Designing a nanobody against a nucleotidyltransferase domain-containing protein

The target, from Candidatus Acidulodesulfobacterales: MKSLKTLNLKDNEVQAITELKKRILQLYPDAAIVLFGSKARGDFNKDSDIDLLILLDAAVNSKVESNIISNALSNVYLKYPDNVFNILIKNENEWNHYKGNPFLKENINKEGIYI

The starting nanobody, numbered sequentially: QVQLQESGGGLVQAGGSLRLSCAASGNIFNIVLMGWYRQAPGKERELVASIKRDDSIKYADSVKGRFTISRDNAKNTVYLQMNSLKPEDTAVYYCAAFDYRPPPGSPDIRVSRFYWGQGTQVTVSS

Here is the predicted structure of the unmutated complex.
């Protein structure tokens, strides 16, 4: 894991991200987790959201989303309730050919940190 | 922007029953899961029961067969029927709602937030 401590995040935030990564990998062992946004850039305040891209080998549908909600995000909020996660879930191949918001893709490519 | 109000807690003898209610108000259209969680003194908060928008239900093993979660969509209210109560069920019971929605102008991203009620005490005497 790339060290989250180099990002000057609060201990609570590091623990929450670490727990979320652990639970996502339990569900989808080949997943990659990319931190982006203000936490990755270092220009955040204490109320800033945690922006994560979750890249999966598998197709992303409502069942996959529901599984991550029920068996990962919900458990993390149990232990670390003061966090807000902004989640982008994509199949890795579809992300490589992403046709959506080009600024979002460019920003994540530039500032994203694999964790 | 989501408010949750629990009711129905109290003191009950072992083997008794209680019914908890949780009314949701505010910006509730993106709530994908509601549930009941509990915290006993000195313990971590744990899932008791949850119900998703599609009506799929999950229970903690310790309450299966004794507790039933249900929802009244017209009232935006979730219930927990607790039967065959045991002293180990003693805890503060919290209603929770999981909001999972796109922010304006960003259809691919989901903001996830967990809203909590203030809690209601359930005490089961032996």
């Amino acid at each position: 894991m790339k060290s989250l401590k180099t990002l000057n995040l609060k201990d609570n935030e590091v623990q929450a991200i670490t727990e979320l990564k652990k639970r996502i990998l339990q569900l989808y062992p080949d997943a990659a987790i990319v931190l982006f946004g203000s936490k990755a850039r270092g220009d955040f305040n204490k109320d800033s959201d945690i922006d994560l891209l979750i890249l999966l080998d598998a197709a992303v549908n409502s069942k996959v989303e529901s599984n991550i909600i029920s068996n990962a995000l919900s458990n993390v909020y149990l232990k670390y309730p003061d966090n807000v996660f902004n989640i982008l879930i994509k199949n890795e191949n579809e992300w490589n050919h992403y046709k959506g918001n080009p600024f979002l893709k460019e920003n994540i490519n530039k500032e994203g940190i694999y964790i | 922007q989501v408010q949750l109000q629990e009711s129905g807690g109290g003191l009950v003898q072992a083997g008794g029953s209680l019914r908890l209610s949780c009314a949701a108000s505010g910006n509730i259209f993106n709530i994908v899961l509601m549930g009941w969680y509990r915290q006993a003194p000195g313990k971590e908060r744990e899932l008791v029961a949850s119900i998703k928008r599609d009506d799929s239900i999950k229970y903690a093993d310790s309450v299966k067969g004794r507790f039933t979660i249900s929802r009244d969509n017209a009232k935006n209210t979730v219930y927990l029927q607790m039967n065959s109560l045991k002293p180990e069920d003693t805890a503060v019971y919290y209603c929770a709602a999981f909001d999972y929605r796109p922010p304006p102008g960003s259809p691919d991203i989901r903001v996830s937030r967990f809203y909590w009620g203030q809690g209601t005490q359930v005490t089961v005497s032996s």

All structures and outcomes here are computed predictions, and none has been tested experimentally.

What happens with R110Y and F114K in the binder's CDR3? Arg110 forms a salt bridge with target Glu65 and a backbone hydrogen bond with Ile87, while Phe114 rests on target Tyr77. The calculation strongly disfavors this variant, so the starting design remains the running best. No reliable complex emerges, perhaps because a charge pair and a hydrophobic contact are removed together.

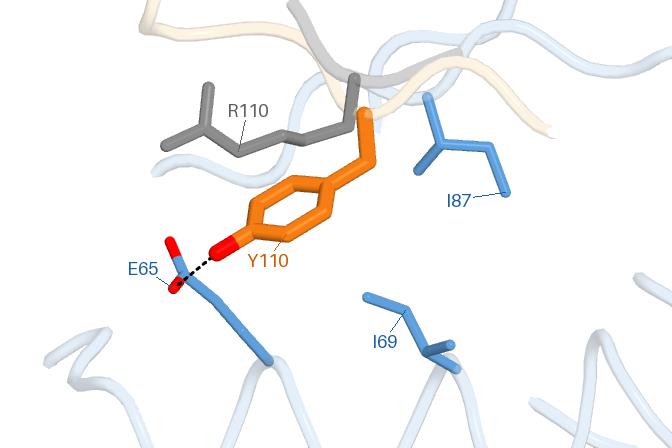
R110Y near target Glu65, Ile69 and Ile87, with the old side chain gray, the new one orange and target residues blue. Each close-up shows one of several predicted models, with close polar atoms joined by dashes; the text counts only contacts that most of the models share.

How do K52R and F114M fare? Lys52 in CDR2 hydrogen-bonds to target Ser70, and Phe114 lies against Tyr77. The pair is favored and becomes the running best. Arg52 only grazes target Ser66 and Ser70, but Met114 keeps the Tyr77 contact and framework Trp116 reaches target Leu78. Flexible methionine may help its neighbors settle, though neither mutation is tested alone.

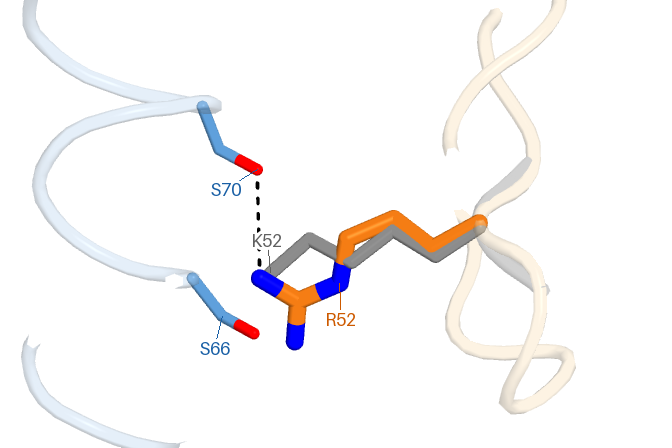
K52R beside target Ser66 and Ser70.

What about adding D54N, F98V and S106Q? Asp54 in CDR2 and Ser106 in CDR3 have no stable partners, while CDR3's Phe98 spans target Ile69, Leu73, Ser74 and Tyr77. The calculation favors the trio, which is carried forward. Val98 retains only Tyr77, Asn54 brushes target Ser70 and Asn71, and Gln106 stays unengaged. Binder Leu33, Tyr37 and Leu47 make new contacts with target Leu78 as some older ones disappear, so the smaller valine may let the helix reseat.

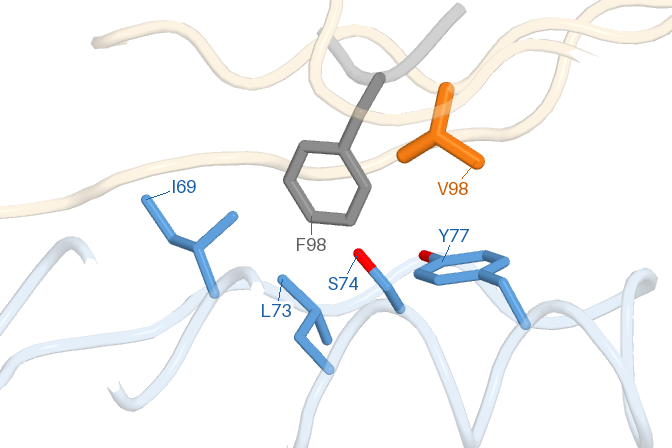
F98V with target Ile69, Leu73, Ser74 and Tyr77.

How does the design respond to K58D and V111R? Lys58 in CDR2 skims target Leu78, and Val111 in CDR3 skims Val84, Phe85 and Asn86. This variant is favored and takes over as the running best. Asp58 settles against Leu78, while Arg111 lies along Val84 and Asn86 and forms a salt bridge with target Asp49. That charge pair is a plausible contributor, although the mutations arrive together.

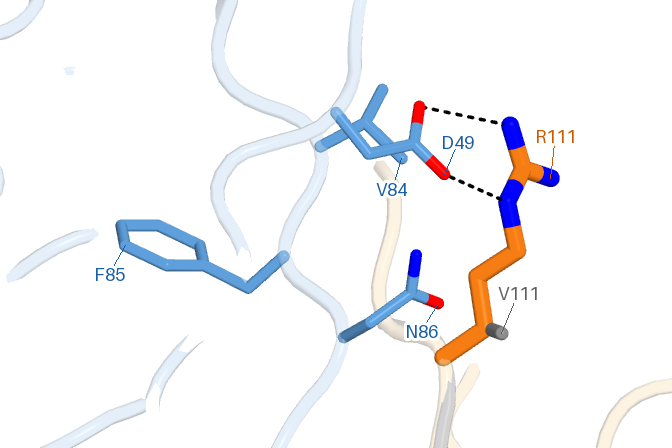
V111R with target Asp49, Val84, Phe85 and Asn86.

What follows from D108E with R110Y? In CDR3, Asp108 forms a salt bridge with target Lys90 and a hydrogen bond with Tyr98, while Arg110 pairs with Glu65. The variant is disfavored and dropped. Glu108 preserves both interactions, whereas Tyr110 keeps only the backbone bond to target Ile87, making the lost salt bridge the likelier cause.

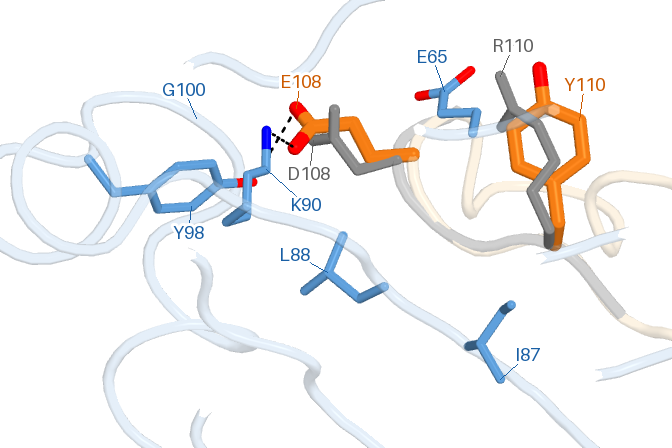
D108E and R110Y near target Glu65, Ile87, Lys90 and Tyr98.

Where do R52M and R110L lead? In the running best, Arg52 touches target Ser74 and hydrogen-bonds to Asn75 and the Ser70 backbone, and Arg110 pairs with Glu65. The calculation strongly disfavors the pair. Met52 merely rests on Ser70, Leu110 keeps just its backbone bond, and binder Tyr100 leaves Glu65. New hydrogen bonds elsewhere apparently cannot replace the arginines' polar contacts.

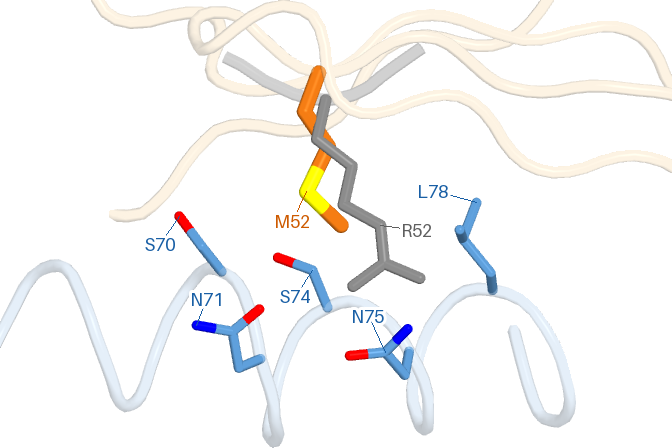
R52M near target Ser70, Ser74 and Asn75.

What is the effect of R110T and M114K? Binder Arg110 engages target Glu65 and Ile87, and Met114 lies against Tyr77 and Pro81. This combination is heavily disfavored. The model finds no dependable binding arrangement. Threonine cannot supply arginine's charge, and lysine may be a poor match for a nonpolar patch.

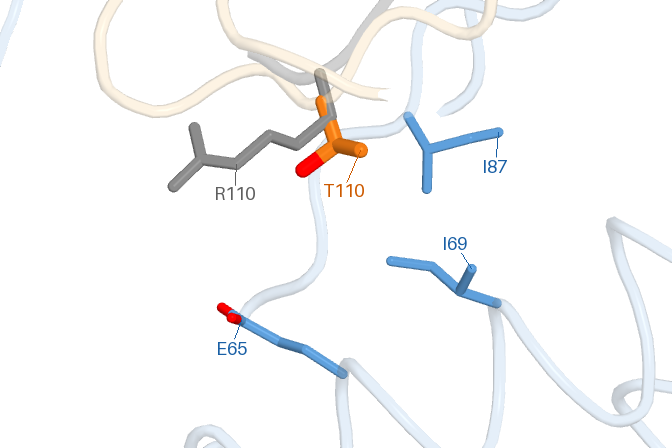
R110T near target Glu65, Ile69 and Ile87.

How do L33Y, N54H and R110S compare with the running best? Leu33 in CDR1 contacts target Ser74 and Leu78, Asn54 contacts Ser70, and Arg110 pairs with Glu65. They are strongly disfavored. The complex is too uncertain to interpret, though serine cannot form the salt bridge and the new rings might crowd the helix.

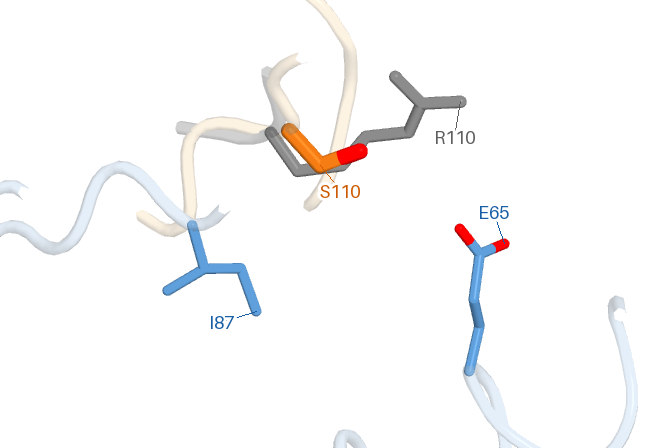
R110S near target Glu65 and Ile87.

What do S50I and D58E do in CDR2? Ser50 lightly touches target Leu78, and Asp58 sits against it. The calculation disfavors this variant. Ile50 gains contact with Leu78, but Glu58 only grazes it and Asn75, and binder Leu33 and Tyr37 lose their Leu78 contacts. Despite new hydrogen bonds nearby, the added bulk may displace well-seated neighbors.

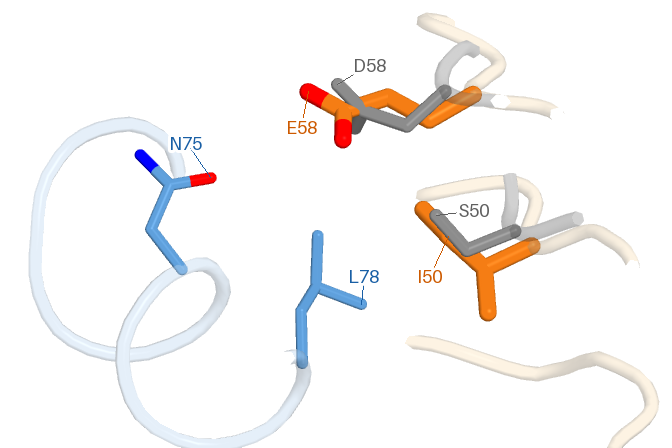
D58E and S50I beside target Asn75 and Leu78.

What comes of Y100F with D108W? Tyr100 in CDR3 hydrogen-bonds to target Glu65 and covers Ile69 and Leu73, while Asp108 engages Lys90 and Tyr98. The pair is disfavored. Phe100 keeps the hydrophobic contacts but lacks the hydroxyl for Glu65, and Trp108 only brushes its surroundings. Binder Ile109 also leaves target Leu104. The lost polar bonds probably outweigh new ones made by binder Arg45 and Asn54.

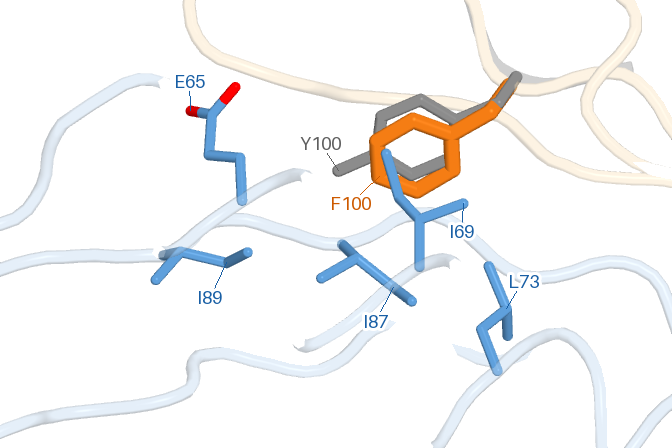
Y100F with target Glu65, Ile69 and Leu73.

How does the combination V32L, D108W and S112I fare? Val32 in CDR1 touches target Ile69, Asp108 pairs with Lys90, and Ser112 in CDR3 hydrogen-bonds to Tyr77 and the Phe85 backbone. It is strongly disfavored by the calculation. Leu32 adds target Ser74, Trp108 rests on Leu88 and Leu104, and Ile112 contacts Leu73, Tyr77, Phe85 and Ile87. Yet the salt bridge and serine's side-chain bond vanish, and binder Tyr100 loses Glu65 and Leu73, suggesting that bulk distorts the loop's fit.

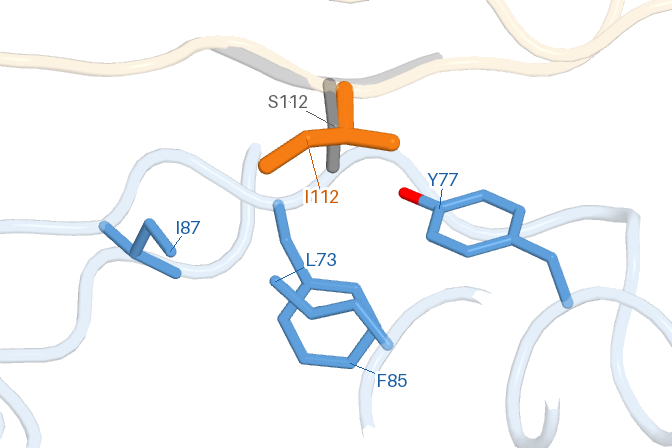
S112I among target Leu73, Tyr77, Phe85 and Ile87.

What if CDR3 takes I109L, R110L and S112L? Ile109 touches target Asn86 and Leu104, Arg110 pairs with Glu65, and Ser112 bonds to Tyr77 and Phe85. The calculation weighs heavily against this variant. Leu109 shifts to target Leu88, while Leu110 and Leu112 keep their backbone bonds but lose the polar side-chain interactions. Binder Tyr100 again leaves Glu65 and Leu73, possibly crowded by the larger residue at 112.

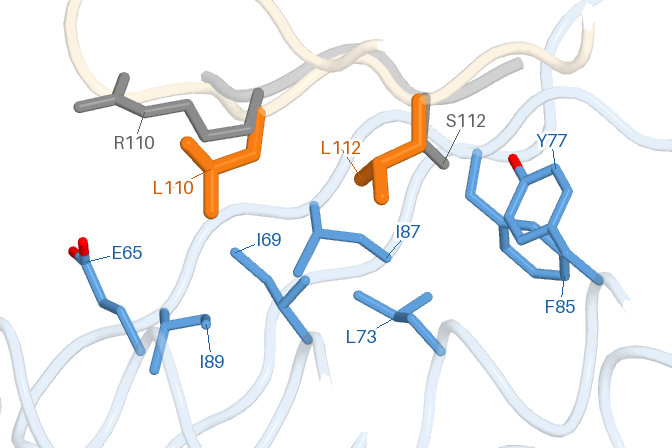
S112L and R110L near target Glu65, Leu73, Tyr77, Phe85 and Ile87.

What happens when Y100F accompanies D108Y? Binder Tyr100 hydrogen-bonds to target Glu65, and Asp108 engages Lys90 and Tyr98. This pairing is strongly disfavored. Phe100 touches Glu65 without bonding to it, Tyr108 makes only glancing contacts, and binder Ile109 loses target Leu104. Lost polar bonds are again the likely cost, but the contacts do not explain why tyrosine fares worse than tryptophan at 108.

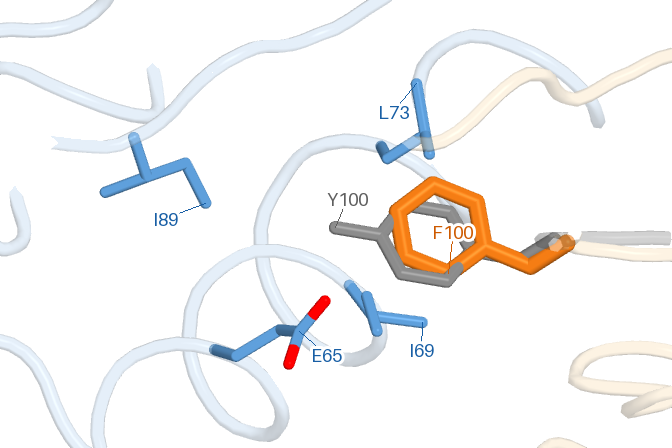
Y100F beside target Glu65, Ile69 and Leu73.

What results from R52K, R110Y and S112A? Binder Arg52 bonds to target Ser70 and Asn75, Arg110 to Glu65 and Ile87, and Ser112 to Tyr77 and Phe85. The calculation disfavors the set. Lys52 preserves arginine's hydrogen bonds, and Ala112 keeps its backbone bonds and touches target Leu73. Tyr110 gives up the salt bridge, which again seems the main loss.

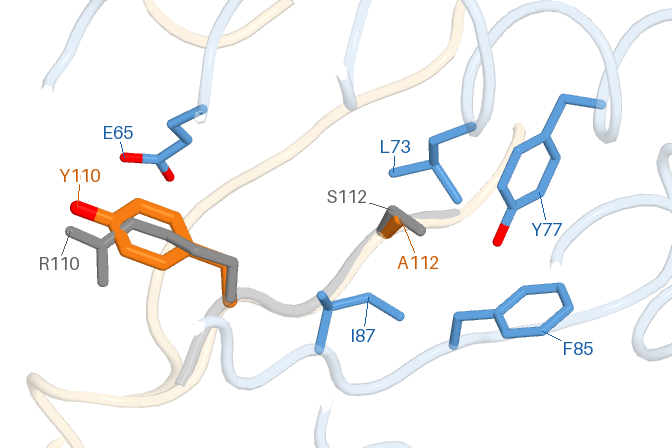
S112A and R110Y near target Glu65, Leu73, Tyr77, Phe85 and Ile87.

And what of R52K, D108E and S112A? Binder Arg52 and Ser112 start with those same partners, and Asp108 engages target Lys90 and Tyr98. The variant is neither favored nor disfavored, and the running best stays. Lys52 and Glu108 preserve the polar bonds, while Ala112 keeps its backbone bonds, though binder Ile109 loses target Leu104. Serine's hydroxyl therefore looks dispensable, and R110Y the likely source of the previous variant's decline.

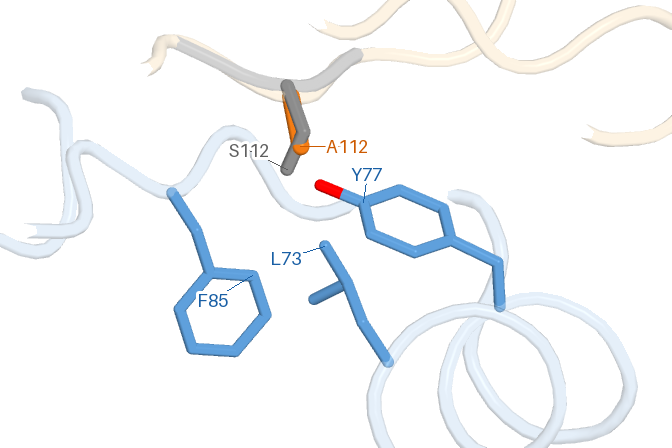
S112A with target Leu73, Tyr77 and Phe85.

The best design overall carries K52R, D54N, K58D, F98V, S106Q, V111R and F114M. It is strongly favored over the start and has a confidently predicted interface.

Its sequence: QVQLQESGGGLVQAGGSLRLSCAASGNIFNIVLMGWYRQAPGKERELVASIRRNDSIDYADSVKGRFTISRDNAKNTVYLQMNSLKPEDTAVYYCAAVDYRPPPGQPDIRRSRMYWGQGTQVTVSS

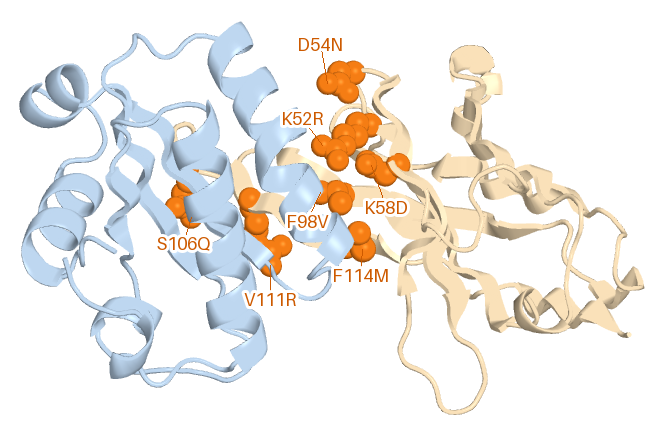
The final complex, with the target pale blue, the binder pale orange and side chains that differ from the start as orange spheres.

The predictions favor a binder whose CDR3 pairs backbone to backbone with target Phe85 and Ile87 and matches the surrounding charges: Arg110 for Glu65, Arg111 for Asp49, and aspartate or glutamate at 108 for Lys90. Binder Tyr100 suits both target Glu65 and the hydrophobic Ile69 and Leu73. Along the same helix, the predictions favor arginine or lysine at binder position 52 for Ser70 and Asn75, and nonpolar Leu33, Leu47, Val98 and Met114 against target Tyr77 and Leu78. Binder position 112 appears to need a small side chain, serine or alanine.

Every variant that replaces Arg110 is disfavored, as are those with aromatics at 108, bulky residues at 112, Phe100, Lys114 or larger residues at 50 and 58. Because these mutations come in combinations, individual blame remains an inference, but the predictions consistently disfavor trading polar pairings for hydrophobic bulk.